# Editing an antibody Fv against a Bacteroidota DUF1330 domain-containing protein

Target sequence: MVTITQFVYVKPGKEEIFQQFESLVLPLIPQYNGKLLLRLRTGPEQLIEGDLEAPYEVHLVSFESEADLAAYMADQTREQNLYLKEESILKVMTVRQP

Starting Fv: VH: QVQLKESGPGLVAPSQSLSITCTVSGFSLTDYGVNWVRQPPGKGLEWLGMILGEEYTFYNSALKSRLSISKDNSKSQVFLKMNSLHTDDTARYYCARLFKSASAYWGQGTTLTVSS VL: DIQMTQSPASLSASVGETVTITCRASGNVYNNLAWYQQKQGKSPQLLVYYASNLADGVPSRFSGSGSGTQYSLKINSLQPEDFGSYYCQHHVGGRFTFGGGTKLEIK

Co-folded model of the target and the binder:
Amino acid sequence: MVTITQFVYVKPGKEEIFQQFESLVLPLIPQYNGKLLLRLRTGPEQLIEGDLEAPYEVHLVSFESEADLAAYMADQTREQNLYLKEESILKVMTVRQP
Amino acid sequence: QVQLKESGPGLVAPSQSLSITCTVSGFSLTDYGVNWVRQPPGKGLEWLGMILGEEYTFYNSALKSRLSISKDNSKSQVFLKMNSLHTDDTARYYCARLFKSASAYWGQGTTLTVSS
Amino acid sequence: DIQMTQSPASLSASVGETVTITCRASGNVYNNLAWYQQKQGKSPQLLVYYASNLADGVPSRFSGSGSGTQYSLKINSLQPEDFGSYYCQHHVGGRFTFGGGTKLEIK
Repeated sequence: MVTITQFVYVKPGKEEIFQQFESLVLPLIPQYNGKLLLRLRTGPEQLIEGDLEAPYEVHLVSFESEADLAAYMADQTREQNLYLKEESILKVMTVRQP
Repeated sequence: QVQLKESGPGLVAPSQSLSITCTVSGFSLTDYGVNWVRQPPGKGLEWLGMILGEEYTFYNSALKSRLSISKDNSKSQVFLKMNSLHTDDTARYYCARLFKSASAYWGQGTTLTVSS
Repeated sequence: DIQMTQSPASLSASVGETVTITCRASGNVYNNLAWYQQKQGKSPQLLVYYASNLADGVPSRFSGSGSGTQYSLKINSLQPEDFGSYYCQHHVGGRFTFGGGTKLEIK
């Protein structure tokens, strides 16, 4: 079981492109024995305290194995649409669960 | 204030091509995407396609071979082209601005009749 | 492609009643689901986005709910201006797909 938390930062004004990317790639997760456990929208108003900026979204995702995660990341539909990620995502901070 | 207005030919013969222009104001086409949606008389809504970003286009899979969407940012215009028309393409055609995985601002629509 | 089944296709109700319209998807739509109202002869108007968020200016008697494959629009205390057609729509797989619609008649 691999569980990751992704803090997704989106470029200002590129939220619609990010949403298009999500619509294409989130449905792929179950095909690779994955599960989207949590998807949160956040913003500056949700930031109570801390030195990091609020992310645009937080995703908690699990896969049954490292091989499943790797296969998802290499999915042909995902690869064909990576230009949407590159246009919209400023950065992703990824944390693995123990 | 956000506004969209569709303009098209009104009546077209079968096998010909459709060209509809969506003229927008109150927002920039570089910042917001536009959906195209049609509605046959007495029937439901059908999404046709979308343009967003620099000029990324996505289409209804059943219609993709006949559709082309483009834009001119400097004229604030989006263009829908549909080839090989048949009478089933008779509908009211709308353009609408994207908003949060939906469409919040709609034009009034323009009617296309495909008839011999 | 993820299909949308909207029910009922038509519905009659009295002013003051509460009604629920449902949409069922053939796969998870990840709360990327919207509801629209269309009055006869008019353009559609957005009611709900992201399954449960009311669009600006929409009366609080409208509410959206659901997750996964099943979503609902609830209209409390129907008013005469609420009659018309209602559509759900998902944004999944790079596509925007509408349900078949529900015609709401007020008696």

The site lay mainly along the target's helical stretch from E16 to P30, flanked by strand residues L36, R39 and R41 and helical Y83 and L84. Numbering is sequential along each chain; binder residues are labelled heavy-chain or light-chain, and unlabelled residues are the target's. All structures and binding effects were computed, not measured. Each candidate was built on the best design so far, the working design.

## Heavy-chain G53L + light-chain Y50S

Heavy-chain G53 (CDR-H2) grazed I17, while light-chain Y50 (CDR-L2) hydrogen-bonded to Q19 and R41 and packed against R41. The candidate was predicted to perform far worse than the working design. No reliable pose emerged; leucine may have crowded a tight spot, or serine fallen short of its partners.

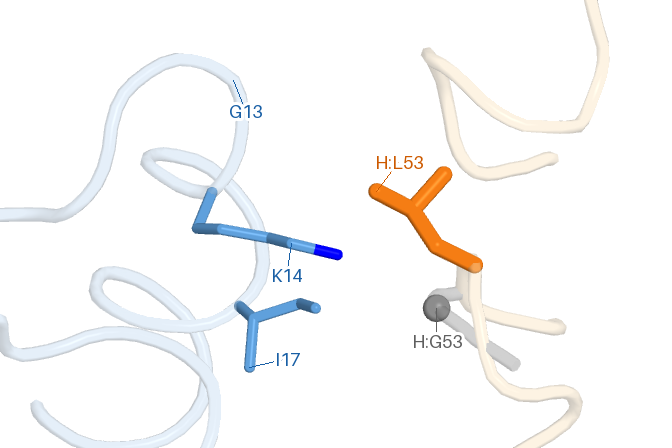
Heavy-chain G53L overlaid on the earlier pose near G13, K14 and I17, with the old side chain gray, the new one orange and target residues blue. Here and below, any dashes link polar atoms that lie close in one sampled model; the discussion ignores those that don't recur across predictions.

## Heavy-chain S101I + light-chain V92G

Heavy-chain S101 (CDR-H3) made a backbone hydrogen bond to Q19, and light-chain V92 (CDR-L3) rested on P27. In the model, this binder badly underperformed the working design. Its placement was uncertain, perhaps because glycine left the nonpolar proline ring uncovered.

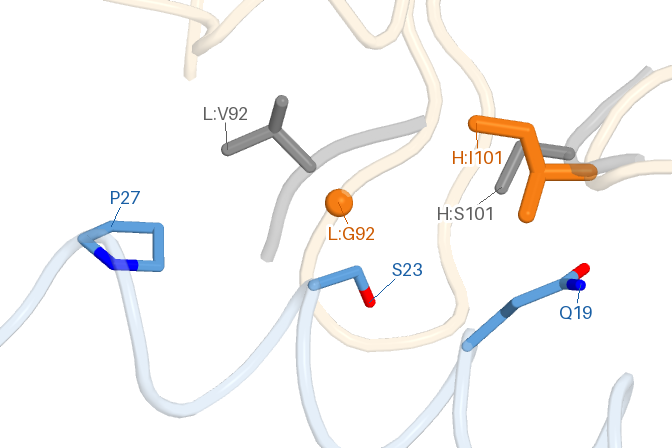
Heavy-chain S101I + light-chain V92G overlaid on the earlier pose near Q19, S23 and P27.

## Heavy-chain S101R + light-chain V92F

The same positions, facing Q19 and P27, took larger side chains. Predicted affinity fell steeply. No pose was convincing. Arginine may have been repelled by R39 and R41, or phenylalanine may have been too bulky.

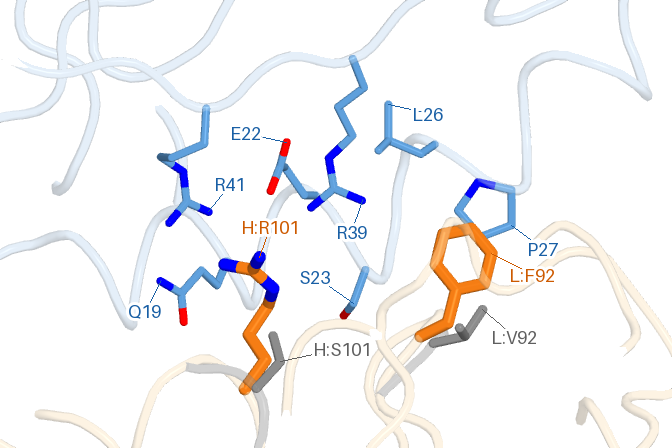
Heavy-chain S101R + light-chain V92F overlaid on the earlier pose near Q19, P27, R39 and R41.

## Light-chain N32H + V92Y

Light-chain N32 (CDR-L1) hydrogen-bonded to R39, and light-chain V92 touched P27. Computationally, the candidate bound far less favorably than the working design. It found no dependable pose; either new ring could have crowded the interface.

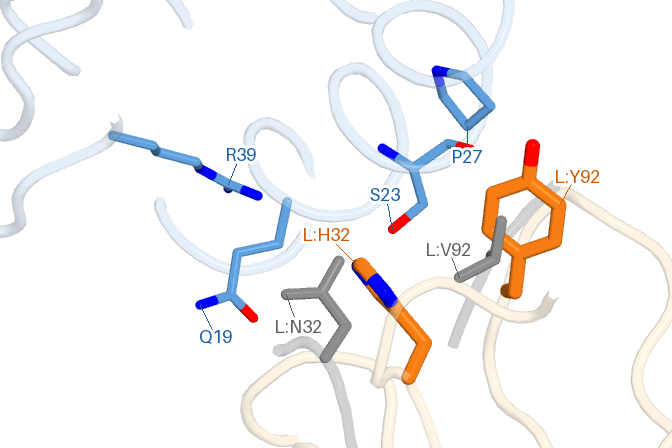
Light-chain N32H + V92Y near S23, P27 and R39.

## Heavy-chain F58M + light-chain V92G

Heavy-chain F58 (CDR-H2) packed against Q20 and L84, and light-chain V92 against P27. The edits appeared to impair modelled binding severely. The pose was unresolved, possibly because two packing surfaces shrank at once.

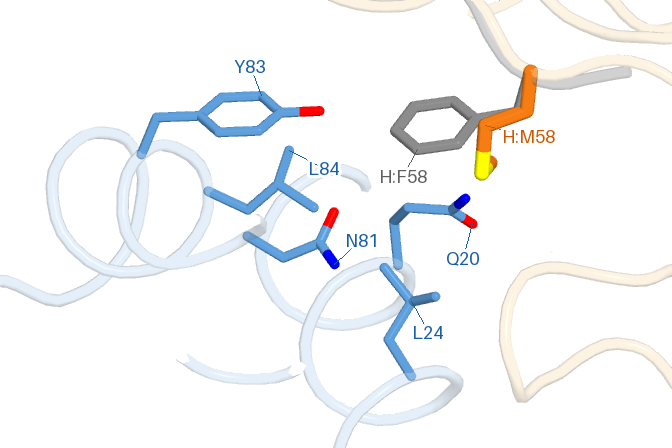
Heavy-chain F58M overlaid on the earlier pose near Q20, L24 and L84.

## Heavy-chain Y32K + light-chain N32H + V92Y

Heavy-chain Y32 (CDR-H1) brushed E16; the light-chain residues contacted R39 and P27, respectively. Predicted binding deteriorated sharply. Again no pose held, so a positive charge near E16 did not rescue the light-chain pair.

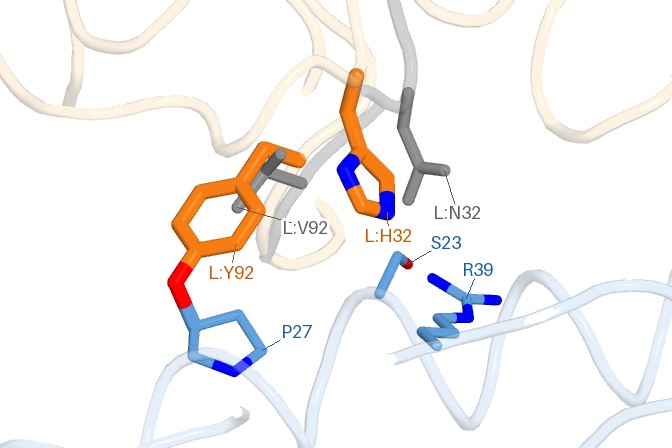
Light-chain N32H + V92Y near S23, P27 and R39.

## Light-chain Y30F + N32Q + H91N

Light-chain Y30 (CDR-L1) packed on L26, P27 and L36, hydrogen-bonding to the L26 backbone and, through its own backbone, to R39. Light-chain N32 bonded to R39, and light-chain H91 (CDR-L3) bonded to and packed on Q20 and S23. The candidate was predicted to perform on par with the working design and was not kept.

Phenylalanine lost the L26 hydrogen bond but added P30 packing, glutamine preserved the R39 bond, and asparagine only skimmed S23. Elsewhere, heavy-chain Y56 gained E87, while light-chain Y50 stopped packing on R41. Gains and losses may have cancelled.

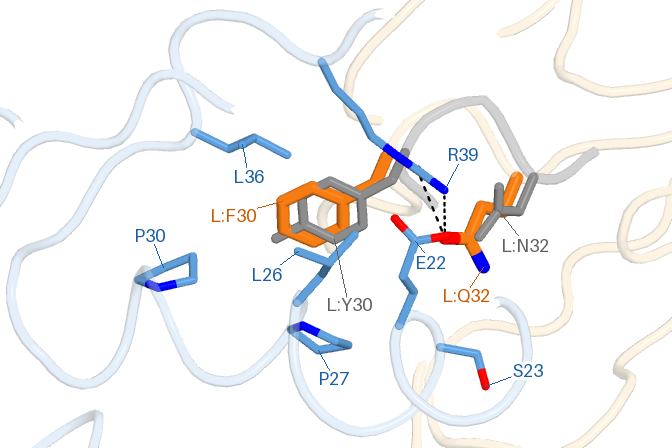
Light-chain Y30F + N32Q near L26, P27, P30 and R39.

## Heavy-chain S101L + light-chain Y50D

Heavy-chain S101 bonded to Q19, and light-chain Y50 to Q19 and R41. This binder roughly matched the working design in predicted affinity and was set aside. Leucine packed on E16 and Q19 and made a backbone hydrogen bond to E16, whereas aspartate scarcely reached Q19 or R41. The new contacts perhaps offset the tyrosine's lost bonds.

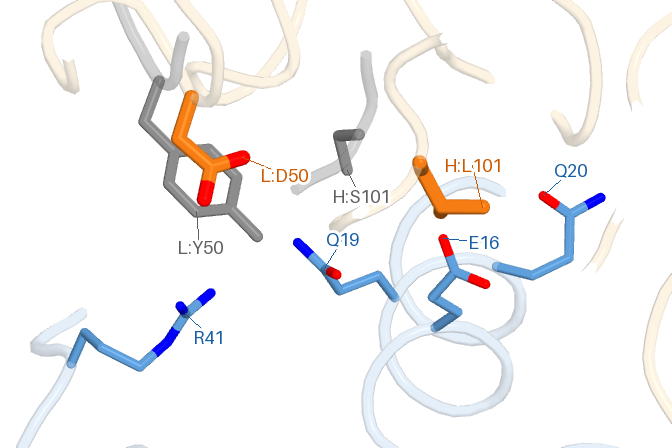
Heavy-chain S101L + light-chain Y50D near E16, Q19 and R41.

## Heavy-chain Y56I + light-chain Y30R

Heavy-chain Y56 (CDR-H2) lay against Y83 and L84, and light-chain Y30 covered L26, P27 and L36. The prediction was a large affinity loss. No credible pose formed; arginine plausibly suited neither that nonpolar patch nor neighboring R39.

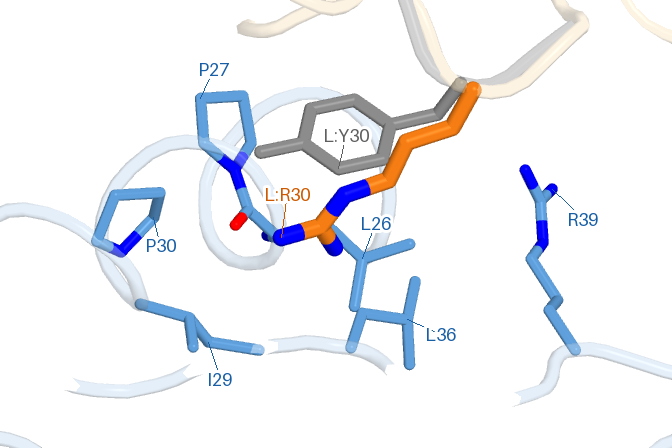
Light-chain Y30R overlaid on the earlier pose near L26, P27, L36 and R39.

## Heavy-chain F58A + light-chain Y30M

Heavy-chain F58 touched Q20 and L84, while light-chain Y30 spanned L26, P27 and L36. Computed binding was much less favorable than for the working design. Alanine made no lasting contact and methionine retained only P27, suggesting that one or both rings supplied important packing.

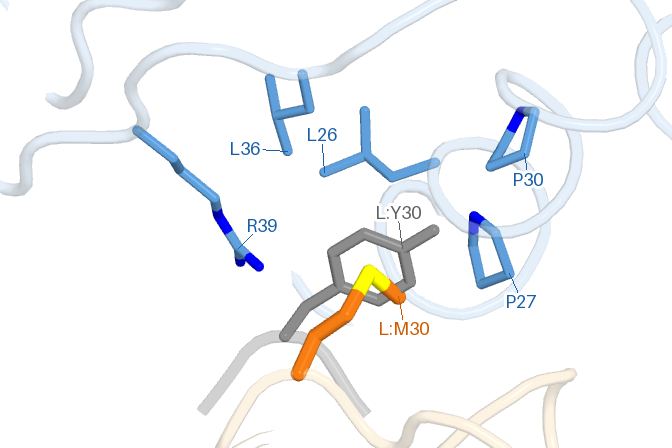
Light-chain Y30M near L26, P27 and L36.

## Heavy-chain Y32R + Y56R + light-chain Y50F

These tyrosines contacted, in order, E16 (faintly), Y83 and L84, and Q19 and R41. The edits appeared to weaken predicted binding greatly. With no trustworthy pose, the added charges and the missing light-chain hydroxyl all remained possible causes.

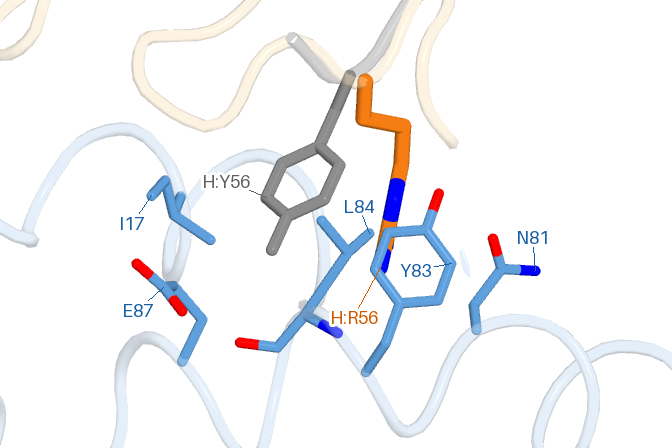
Heavy-chain Y56R overlaid on the earlier pose near Y83, L84 and E87.

## Heavy-chain G33K + F58Y

Heavy-chain G33 (CDR-H1) made a backbone hydrogen bond to E16, and heavy-chain F58 packed on Q20 and L84. Modelled binding worsened drastically. The complex had no settled pose; lysine may not have fitted where the backbone approached E16, or the added hydroxyl may have disturbed packing.

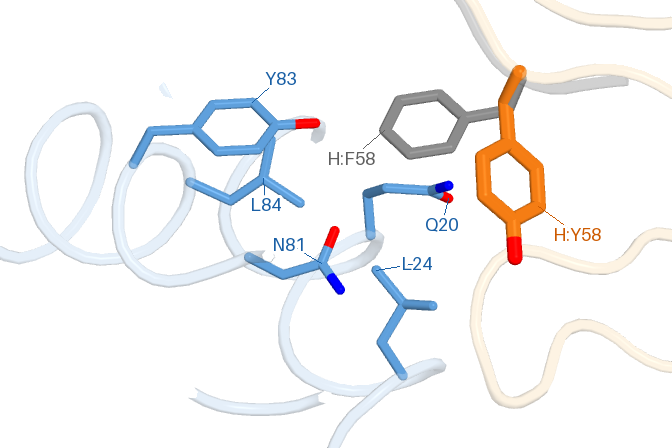
Heavy-chain F58Y overlaid on the earlier pose near Q20, L24 and L84.

## Heavy-chain Y56I + light-chain V92I

Heavy-chain Y56 packed on Y83 and L84, and light-chain V92 on P27. The candidate was predicted to perform better and became the working design.

Both isoleucines kept those contacts, the heavy-chain one added I17, and heavy-chain F58 reached L24. Closer nonpolar packing probably helped, though neither edit was isolated. Heavy-chain Y56I was evidently tolerable, pointing to light-chain Y30R as the earlier liability.

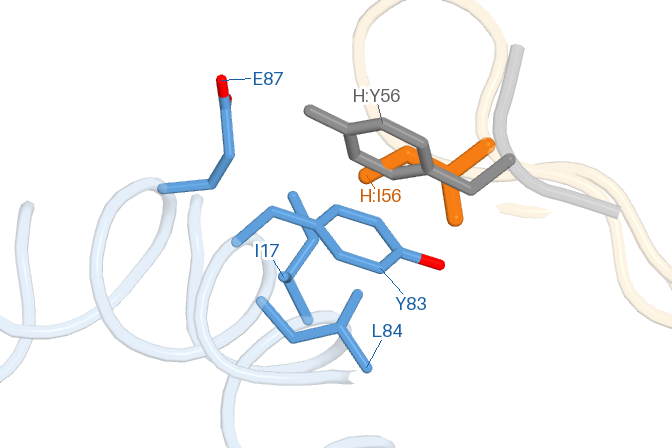
Heavy-chain Y56I near I17, Y83 and L84.

## Heavy-chain K100I + light-chain Y30T

Heavy-chain K100 (CDR-H3) sat close to the like-charged R41. Light-chain Y30 packed on L26, P27 and L36 and kept its backbone bond to R39. In the model, this binder fell far behind the working design. No pose was secure; threonine was perhaps too small to cover the patch, outweighing any relief of repulsion.

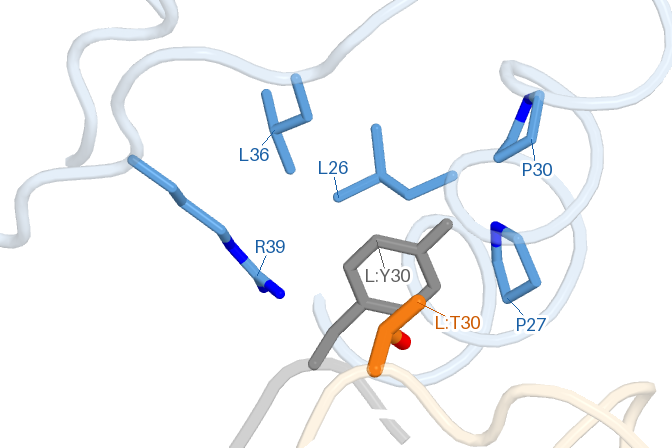
Light-chain Y30T near L26, P27 and L36.

## Heavy-chain K100D + light-chain Y30F

Again the edits replaced the lysine near R41 and the tyrosine over L26, P27 and L36. Predicted affinity rose, and both were carried forward.

Aspartate only grazed Q19, with no salt bridge to R41. Phenylalanine packed on L26, P27 and P30 and retained the R39 backbone bond. Heavy-chain Y32 and F99 gained packing on E16 as heavy-chain L52 and L98 lost it. Removing repulsion while keeping a ring on the patch was a plausible explanation.

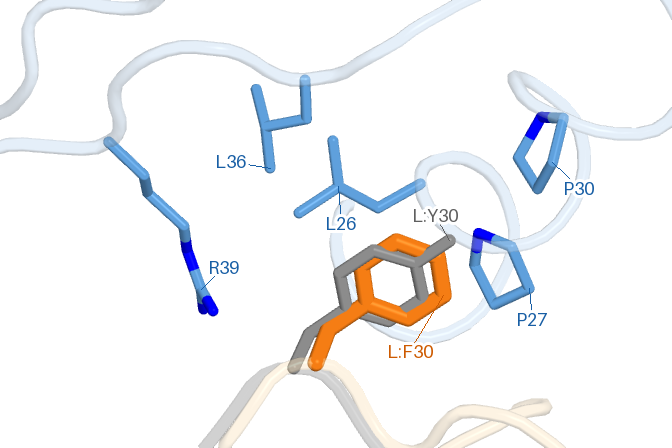
Light-chain Y30F near L26, P27, P30 and R39.

## Heavy-chain I56Y + light-chain A55G + R95T

Heavy-chain I56 touched Y83 and L84; light-chain A55 (CDR-L2) and R95 (CDR-L3) had no persistent target contact. Computationally, the candidate bound more favorably and became the working design.

The restored tyrosine also reached E87, and heavy-chain L52 packed on E16 and Q20, although heavy-chain F58 lost L24. The broader ring may have helped. The light-chain positions stayed out of contact, leaving any contribution from them unexplained.

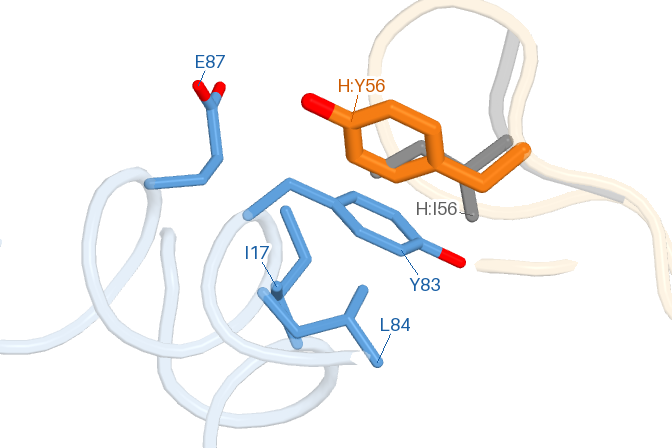
Heavy-chain I56Y near Y83, L84 and E87.

## Heavy-chain L98I + A102K

Neither of these CDR-H3 residues steadily touched the target. The edits appeared to leave predicted binding about unchanged and were not kept. Both positions remained off the interface, consistent with that result, though heavy-chain F99 lost its packing on Q20.

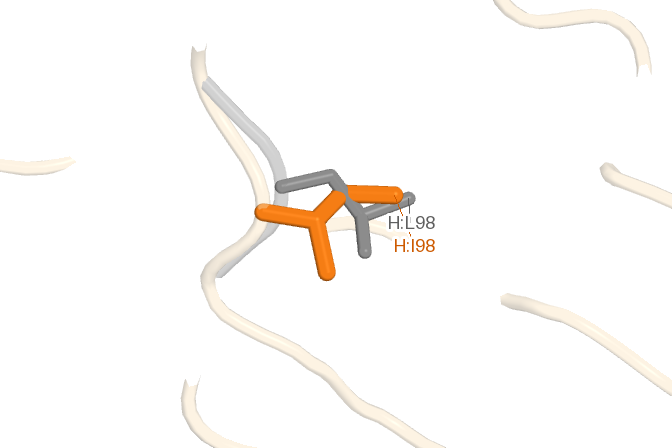
Heavy-chain L98I, with no target residue close enough to draw.

## The final design and what the target wants

The best design carried heavy-chain K100D and light-chain Y30F + A55G + V92I + R95T, with heavy-chain position 56 back to tyrosine. It was predicted to bind far better than the start, with a confidently modelled interface.

Final Fv: VH: QVQLKESGPGLVAPSQSLSITCTVSGFSLTDYGVNWVRQPPGKGLEWLGMILGEEYTFYNSALKSRLSISKDNSKSQVFLKMNSLHTDDTARYYCARLFDSASAYWGQGTTLTVSS VL: DIQMTQSPASLSASVGETVTITCRASGNVFNNLAWYQQKQGKSPQLLVYYASNLGDGVPSRFSGSGSGTQYSLKINSLQPEDFGSYYCQHHIGGTFTFGGGTKLEIK

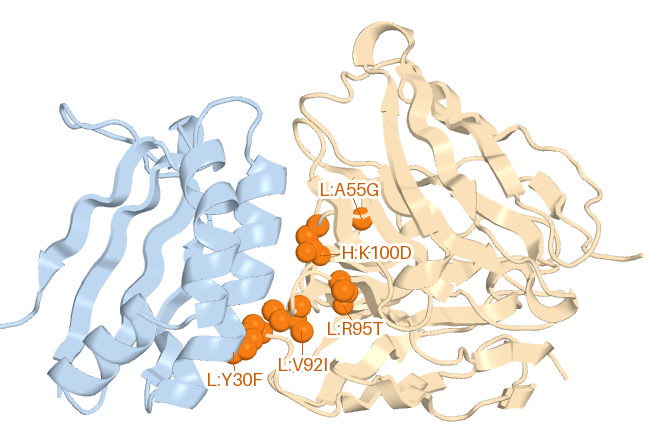
The final complex, with the target pale blue, the binder pale orange and side chains differing from the start as orange spheres.

Because edits always came in groups, single-position preferences are inferences. The predictions favor an aromatic ring at light-chain 30 over L26, P27 and P30, and a branched aliphatic residue at light-chain 92 against P27. On the heavy chain, they favor phenylalanine at 58 against Q20 and L84, tyrosine or isoleucine at 56 against Y83 and L84, and packing from L52 and F99 around E16 and Q20.

They also favor keeping the polar anchors: an amide at light-chain 32 for R39, the backbone bonds of heavy-chain G33 to E16, and those of light-chain G93 and G94 around Q20 and S23. Light-chain Y50 and H91 bonded to R41 and Q20, although each was replaced in one candidate without a net predicted loss.

The predictions argue against positive charge near R39 and R41, with aspartate preferred to lysine at heavy-chain 100. They also disfavor nonaromatic residues at light-chain 30, glycine or rings at light-chain 92, and probably large side chains in place of heavy-chain G33 and G53.